Designing a minibinder against a Bacteroidota AAA+ ATPase domain

A phenylalanine on a target strand offers both its backbone and its aromatic ring to a partner. The target is an AAA+ ATPase domain-containing protein from Bacteroidota, and the partner is a 76-residue minibinder. All structures here come from modelling, and the effects on binding are predicted from those modelled interfaces, not measured.

Target sequence: MPFFQERPGKISQIRKFNTRFNNPYLRIMIFLLTGDSGSGKTTLLKELASQFTANGIITGGFTAPGSWLNGKRSGFTLHDLYNKLDYVLAETGKSGSEMYGRFVFNEETLKSGNHLLSTQAAQNDIDLIVVDEVGPYELSGKGWAPALNILAKSPRPQIWAVRPELIADVQSSWAFTPSAVFPVLHQKADDIFQKICKQCNFPLK

Starting binder: MRIEFNVYEAESDEGDLIISLFYDVDTGEAEVIIIDPRTLEYVERDLSLSRAIVESDEALTEVVRREAERYLRERR

Predicted structure:
């Protein structure tokens, strides 16, 4: 016998995030940071986040630094830039329902990251959101894809890390034209920082 | 063209939902995205909002409630 629920799909409370945006010229501002796997995208994102923080620019979203074992990449950590917390994102050497390639993704971390991105898309005290990385897992509708559907509509400035060969697919999947594309090779964090601040009208010292 | 973007959290016995409402204040054309963060399932819906609705935070919240309750009803 199926179990009957006594509360049929009713919403008990609704909380609105404080989401008024006063910049009609900057409807969608997504910057792409691009480079091959292992080219230093995460390191450059960490440097950018440090420069934003030093200038009073509050960053949300996350970086995904790699983990290593015996000279081989063994996983990824999710580093929450706003809350300053780390979570296991992915590991090798296991089987699981959230697999891509040789990595098994931590389901609780995927849920937390999707919740974080979706709500931060409109969180009033966050100036800029970092997504490390949008790749084939997201293009398949997994990973961060649920939250990216909301985030791609947000006027909050964003940096997405994307491999060069995936840029066209990512643009098509989330229907945007990037405000700029920054290759990791041949660029310094300070140059990217200055360009982003200028386009977003962030105060510079 | 004036675009507004709102995000809501809606509580239910079946779990909390995250809803974004993206709408043109002048035309009333709108898109709702609903995510269930427990399952990572989501839907996207197009709506048309009257002028009275786009000018009232209370009316916008009721649109969000209606769409969230519809989502919960339809996924059963």
């Amino acid at each position: 016998m199926p179990f009957f629920q006594e509360r049929p799909g009713k919403i008990s409370q609704i909380r609105k995030f404080n989401t008024r945006f006063n910049n009609p010229y900057l409807r969608i501002m997504i910057f792409l940071l691009t480079g091959d796997s292992g080219s230093g995208k995460t390191t450059l994102l960490k440097e950018l986040a440090s420069q934003f923080t030093a200038n009073g620019i509050i960053t949300g979203g996350f970086t995904a630094p790699g983990s290593w074992l015996n000279g081989k990449r063994s996983g990824f950590t999710l580093h929450d830039l706003y809350n300053k917390l780390d979570y296991v994102l992915a590991e090798t050497g296991k089987s699981g329902s959230e697999m891509y390639g040789r990595f098994v993704f931590n389901e609780e971390t995927l849920k937390s990251g999707n919740h974080l991105l979706s709500t931060q898309a409109a969180q009033n005290d966050i100036d800029l959101i970092v997504v490390d990385e949008v790749g084939p897992y997201e293009l398949s509708g997994k990973g961060w894809a649920p939250a990216l559907n909301i985030l791609a509509k947000s006027p909050r400035p964003q940096i997405w890390a994307v491999r060069p060969e995936l840029i066209a697919d990512v643009q098509s999947s989330w229907a945007f034209t990037p405000s700029a594309v920054f290759p990791v090779l041949h660029q310094k964090a300070d140059d990217i920082f200055q360009k982003i601040c200028k386009q977003c009208n962030f105060p510079l010292k | 063209m004036r675009i507004e973007f709102n995000v809501y959290e809606a509580e239910s016995d079946e779990g909390d939902l995250i809803i974004s409402l993206f709408y043109d204040v002048d035309t009333g054309e709108a898109e709702v995205i609903i995510i269930d963060p427990r399952t990572l399932e989501y839907v996207e819906r197009d709506l048309s909002l009257s002028r009275a609705i786009v000018e009232s935070d209370e009316a916008l919240t009721e649109v969000v409630r209606r769409e969230a309750e519809r989502y919960l009803r339809e996924r059963r």

The binder's first strand pairs with the target's strand from Ser12 to that phenylalanine, Phe17. Its sheet covers target helices, and its second helix lies along target Pro8 to Lys16. Each trial changes the running best, initially this design, and is compared with it.

1. What happens on changing isoleucine 33 to asparagine and arginine 76 to leucine? The binder's Ile33 rests on target Asn149 and Ile150, and its terminal Arg76 on target Pro8. The variant ranks about level and is not kept. Asn33 only grazes the target and Leu76 makes no lasting contact, so neither original contact seems essential.

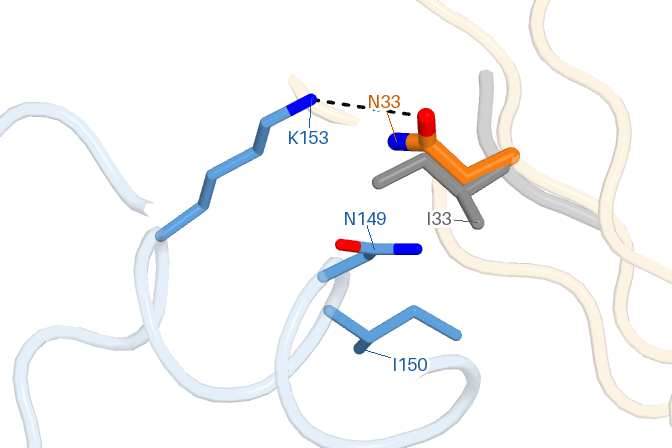
Isoleucine 33 to asparagine near target Asn149, Ile150 and Lys153, with the old side chain gray, the new one orange and target residues blue. Here and below, any dashes link polar atoms that lie close in one sampled model; the text follows the consensus of the predictions, so the two can differ.

2. How about asparagine 6 to arginine with glutamate 44 to glutamine? The binder's first-strand Asn6 leans on target Lys16, while Glu44 lies off the interface. The pair is expected to help and becomes the running best. Gln44 stays clear of the target, and Arg6 brings a like charge near Lys16, so the contacts do not explain the gain.

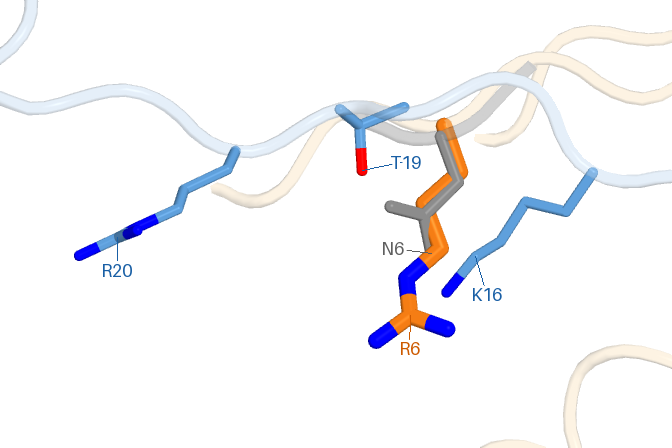
Asparagine 6 to arginine beside target Lys16, Thr19 and Arg20.

3. What follows from changing glutamate 9 to lysine? This first-strand residue pairs backbones and forms a salt bridge with target Arg15, touches Phe17 and hydrogen-bonds to His115. The variant ranks lower. Lys9 keeps the pairing and the Phe17 contact but loses both polar side-chain links, and Arg15 probably repels it.

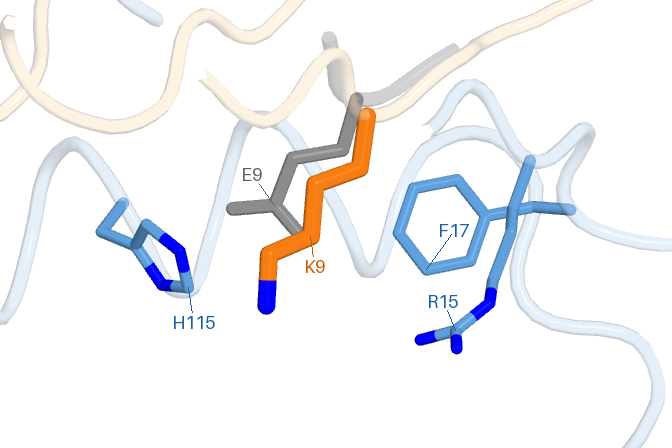
Glutamate 9 to lysine with target Arg15, Phe17 and His115.

4. What does valine 7 to threonine do? The binder's Val7 pairs backbones with target Phe17 and nestles against its side chain and Ala122. The change is predicted to destabilize the complex. Thr7 keeps these contacts, but swapping a methyl for a hydroxyl likely suits the nonpolar spot poorly.

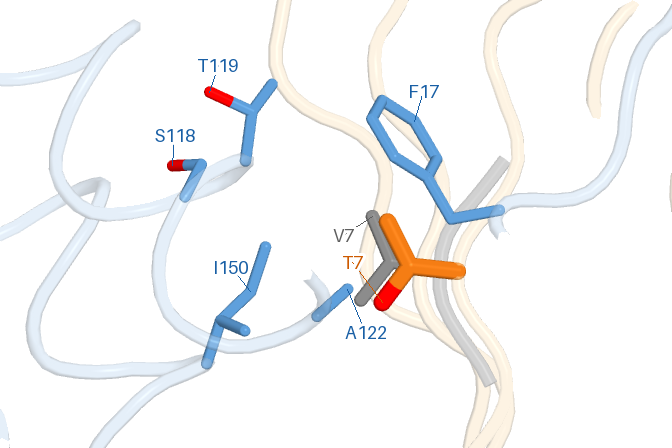
Valine 7 to threonine among target Phe17, Ala122 and Ile150.

5. Next, what of valine 64 to glutamine with arginine 76 to histidine? In the binder's second helix, Val64 brushes target Ile14, and beyond it Arg76 meets Pro8. The result ranks far lower. Gln64 still brushes Ile14, while His76 lets go of the target. Losing that contact was tolerated in trial 1, so a polar residue disturbing the helix's packing at 64 is the likelier, though unproven, cause.

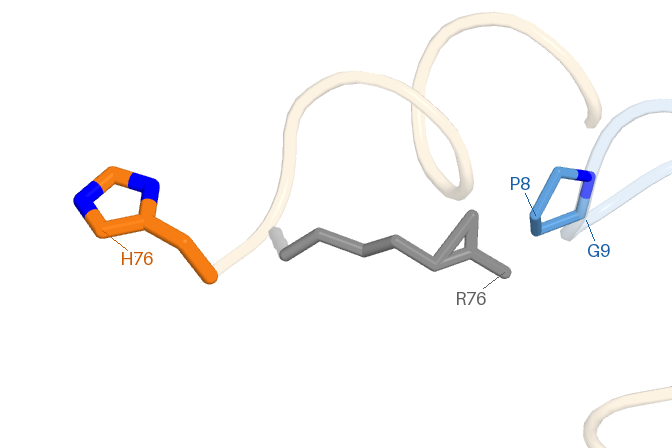
Arginine 76 to histidine near target Pro8 and Gly9.

6. Does aspartate 13 to histidine matter? The binder's Asp13 sits in a loop close to the like-charged target Glu6. The ranking hardly moves, and the running best stays. His13 removes the charge pairing but only skims target Arg7, suggesting this loop position carries little weight.

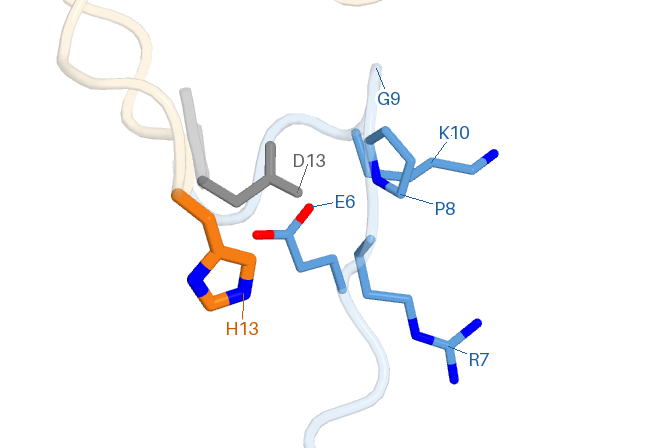
Aspartate 13 to histidine by the target loop from Glu6 to Lys10.

7. What comes of arginine 6 to alanine? The binder's Arg6 lies near target Lys16, positive beside positive. The variant is expected to be a much weaker binder. The model cannot place it reliably, leaving no contacts to read. Since asparagine and arginine both serve here, the position may need a side chain that reaches farther than alanine's.

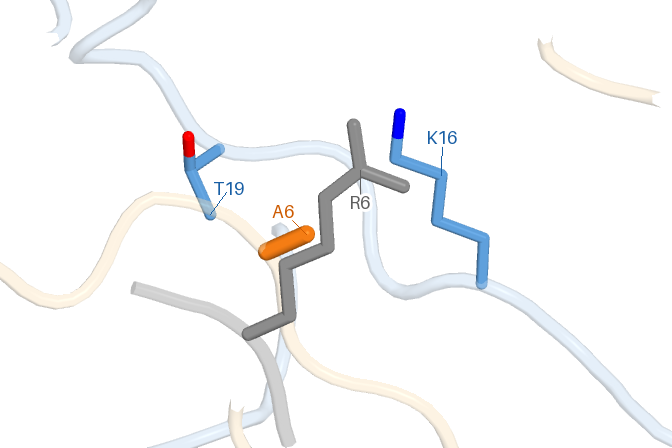
Arginine 6 to alanine near target Lys16 and Thr19.

8. How does glutamate 69 to threonine fare? From the binder's second helix, Glu69 touches target Lys10 and Ile11 and hydrogen-bonds to the Ile11 backbone. The variant ranks about the same and is set aside. The shorter Thr69 scarcely reaches Ile11, so that hydrogen bond appears dispensable.

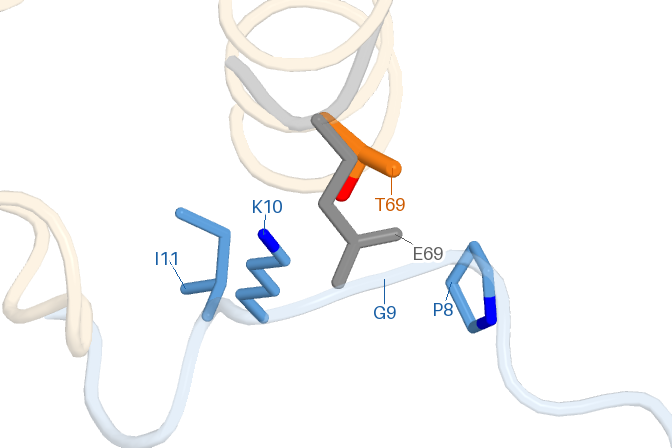
Glutamate 69 to threonine alongside target Lys10 and Ile11.

9. And glutamate 69 to phenylalanine with arginine 76 to isoleucine? These binder residues meet target Lys10 and Ile11, and Pro8, respectively. No real difference is predicted, so neither is kept. Phe69 glances off target Gly9 and Ile11, and Ile76 has no stable contact. New backbone bonds between binder Asp13 and target Lys10 may compensate.

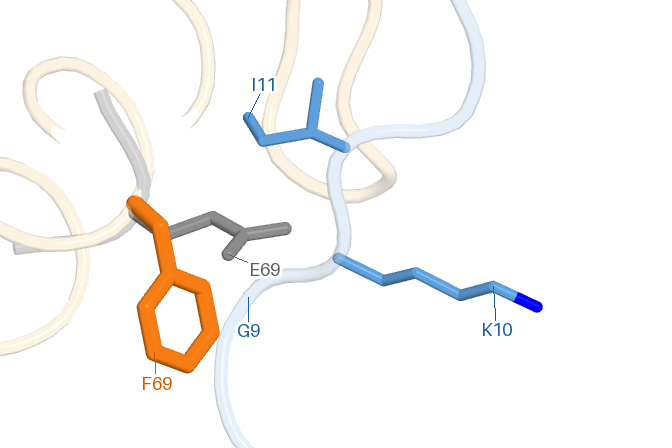
Glutamate 69 to phenylalanine near target Gly9, Lys10 and Ile11.

10. What is the effect of leucine 40 to isoleucine? On the binder's fourth strand, Leu40 lies against Leu110, Lys111 and Asn114 of a target helix. The change is expected to hurt greatly. Ile40 trades Asn114 for Pro146, and distant contacts slip, including binder Asp57's salt bridge with target Lys16. Branching nearer the backbone may alter how the binder sits.

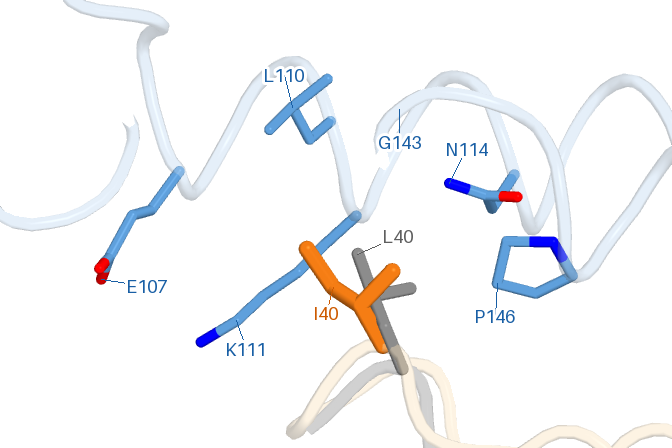
Leucine 40 to isoleucine among target Leu110, Lys111, Asn114 and Pro146.

11. What about glutamate 4 to isoleucine with arginine 38 to alanine? The binder's first-strand Glu4 has no regular target partner, and its loop residue Arg38 bonds to target Lys111 through the backbone. This design ranks higher and takes over as the running best. Ala38 keeps that bond, Ile4 stays off the target, and binder Ile3 now reaches target Pro155. Isoleucine may firm up the strand, or removing a positive charge near Lys111 may help; the trial cannot separate them.

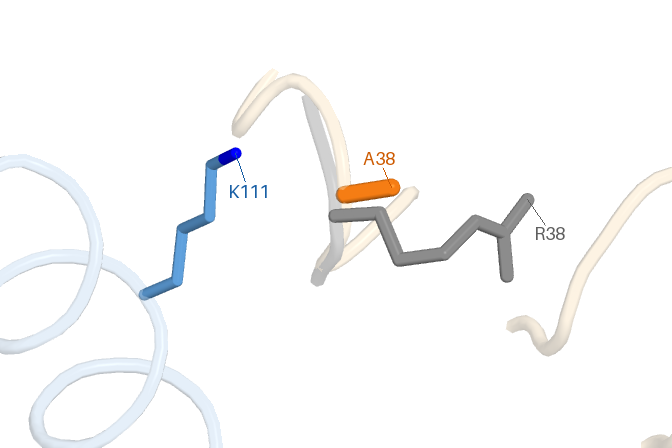
Arginine 38 to alanine beside target Lys111.

12. Where does glutamate 31 to histidine lead? On the binder's third strand, Glu31 forms a salt bridge with target Lys153. The change is predicted to stabilize the complex and is carried forward. His31 makes only slight contact with Lys153. The bridge seems to have been worth little, though the contacts leave the gain unexplained.

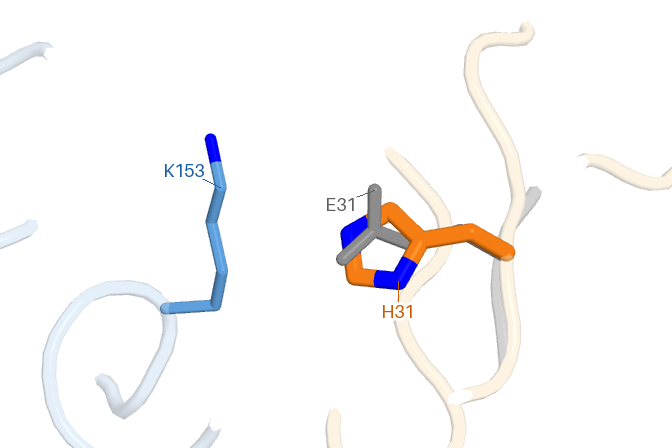
Glutamate 31 to histidine next to target Lys153.

13. How do glutamate 9 to isoleucine and leucine 40 to valine do together? The binder's Glu9 engages target Arg15, Phe17 and His115, and Leu40 the helix around Lys111. The variant is expected to be a weaker binder. Ile9 loses the His115 bond and the pose shifts: Val40 moves toward target Ser118 and Ile150, while binder Phe5 leaves target Ala121, Ile150 and Lys153. Either change could be responsible.

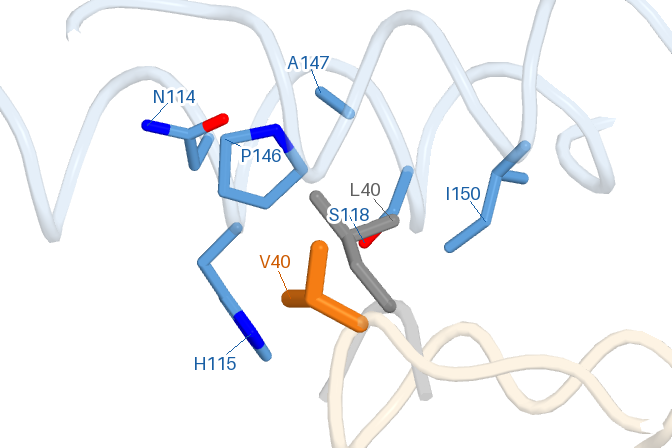
Leucine 40 to valine near target Asn114, Ser118 and Ile150, with the old binder laid onto the new pose.

14. What results from glutamate 9 to tyrosine with glutamate 69 to isoleucine? The binder's Glu9 bonds to target Arg15 and His115, and Glu69 to Ile11, now also forming a salt bridge with Lys10. The pair ranks far lower. No dependable pose emerges. Because position 69 has tolerated other residues, suspicion falls on the bulky, uncharged Tyr9.

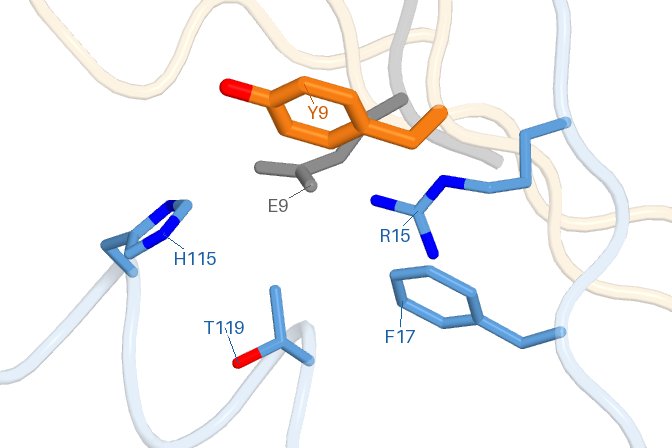
Glutamate 9 to tyrosine with target Arg15, Phe17 and His115.

15. What happens with valine 7 to alanine? The binder's Val7 sits between target Phe17 and Ala122. The change is predicted to destabilize the complex severely. Ala7 keeps the backbone pairing but no longer reaches Ala122, and binder Phe5 moves from around target Ile150 toward Thr19 and Phe21. Valine's nonpolar bulk probably holds this end of the strand in place.

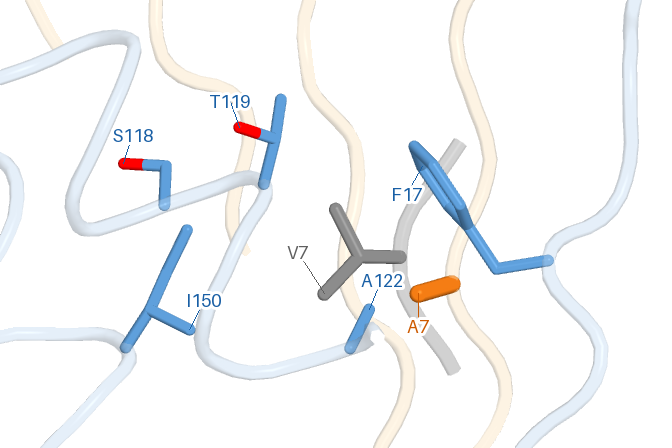
Valine 7 to alanine among target Phe17, Ala122 and Ile150.

16. How about leucine 40 to glycine with arginine 65 to leucine? The binder's Leu40 covers target Leu110, Lys111 and Asn114, while its helical Arg65 touches Ile11 and Ile14 and bonds to the Ile11 backbone. Together they are expected to hurt badly. Gly40 merely grazes target Pro146, and Leu65 retains only its packing on Ile11. Both losses plausibly contribute.

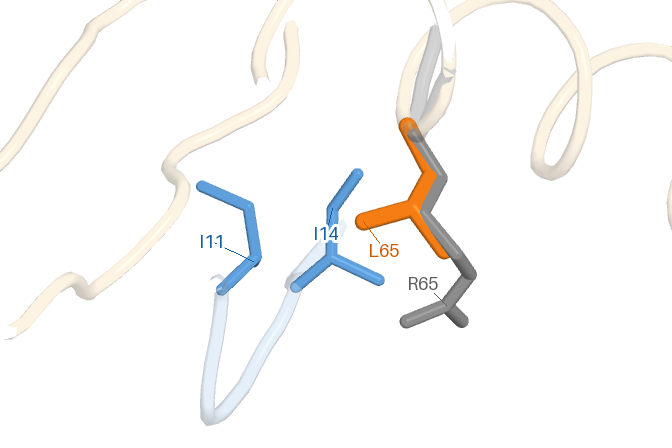
Arginine 65 to leucine beside target Ile11 and Ile14.

17. What of valine 7 to proline with glutamate 69 to glycine? The binder's Val7 pairs with target Phe17, and Glu69 meets Lys10 and Ile11. The design ranks far lower. Its placement is too uncertain to interpret. Proline lacks the backbone NH used in strand pairing and glycine tends to loosen helices, so either could be at fault.

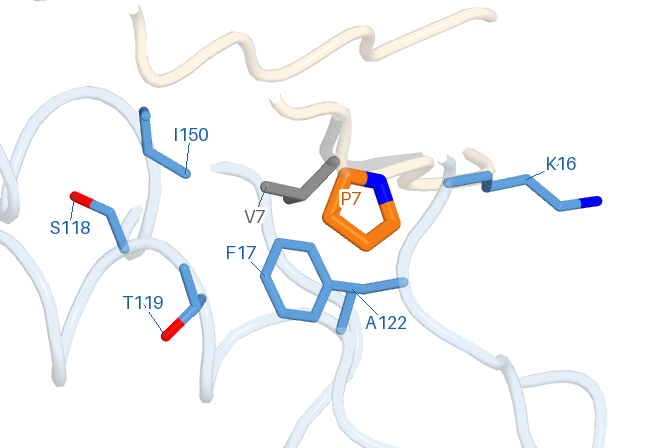
Valine 7 to proline near target Phe17 and Ala122, with the variant laid onto the earlier design's pose.

18. What do phenylalanine 22 to leucine and glutamate 69 to tyrosine bring? The binder's second-strand Phe22 rests on target Lys153, and Glu69 bonds to Lys10 and Ile11. The variant is expected to be a weaker binder. Leu22 still meets Lys153, and Tyr69 keeps the Ile11 bond but exchanges Lys10 for Pro8. Binder Phe5 loses target Ile150, perhaps because the smaller Leu22 supports it less well, though neither change is isolated.

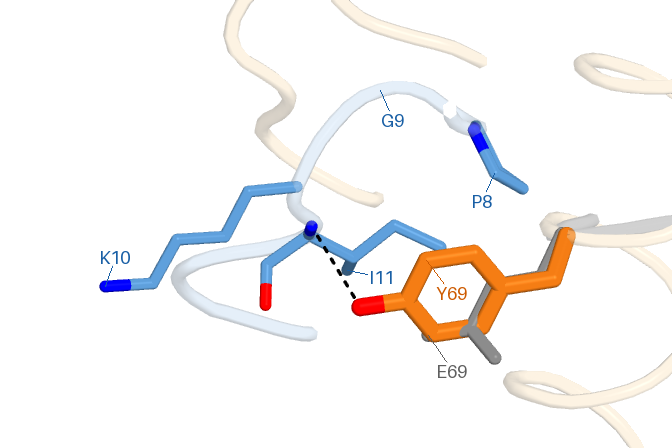
Glutamate 69 to tyrosine along target Pro8 to Ile11.

The overall best is the design from trial 12, which ranks far higher than the start and has a confidently predicted interface. It carries Ile4, Arg6, His31, Ala38 and Gln44.

Final binder: MRIIFRVYEAESDEGDLIISLFYDVDTGEAHVIIIDPATLEYVQRDLSLSRAIVESDEALTEVVRREAERYLRERR

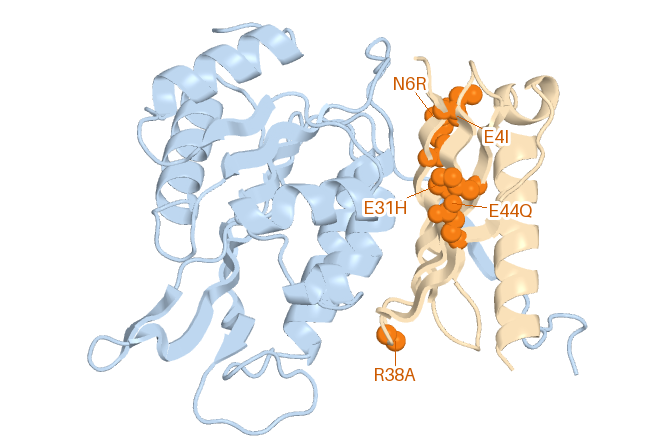
The final complex, with the target pale blue, the binder pale orange and side chains that differ from the start as orange spheres.

The predictions favor a binder strand whose backbone pairs with the target from Ser12 to Phe17. On that strand they favor valine at 7 against target Phe17 and Ala122, glutamate at 9 near Arg15 and His115, and a long side chain such as arginine at 6 beside Lys16. Binder Phe5, never changed, fits among target Ala121, Ile150 and Lys153, and often loses contacts there in lower-ranking designs. Across the sheet, leucine is preferred at 40, against target Leu110, Lys111 and Asn114.

Binder positions 13, 33, 69 and 76 appear more forgiving, and 31 does better with histidine than with its salt-bridging glutamate. The predictions argue against a smaller or polar residue at 7, a positive charge at 9, alanine at 6, and even so close a substitute as isoleucine at 40.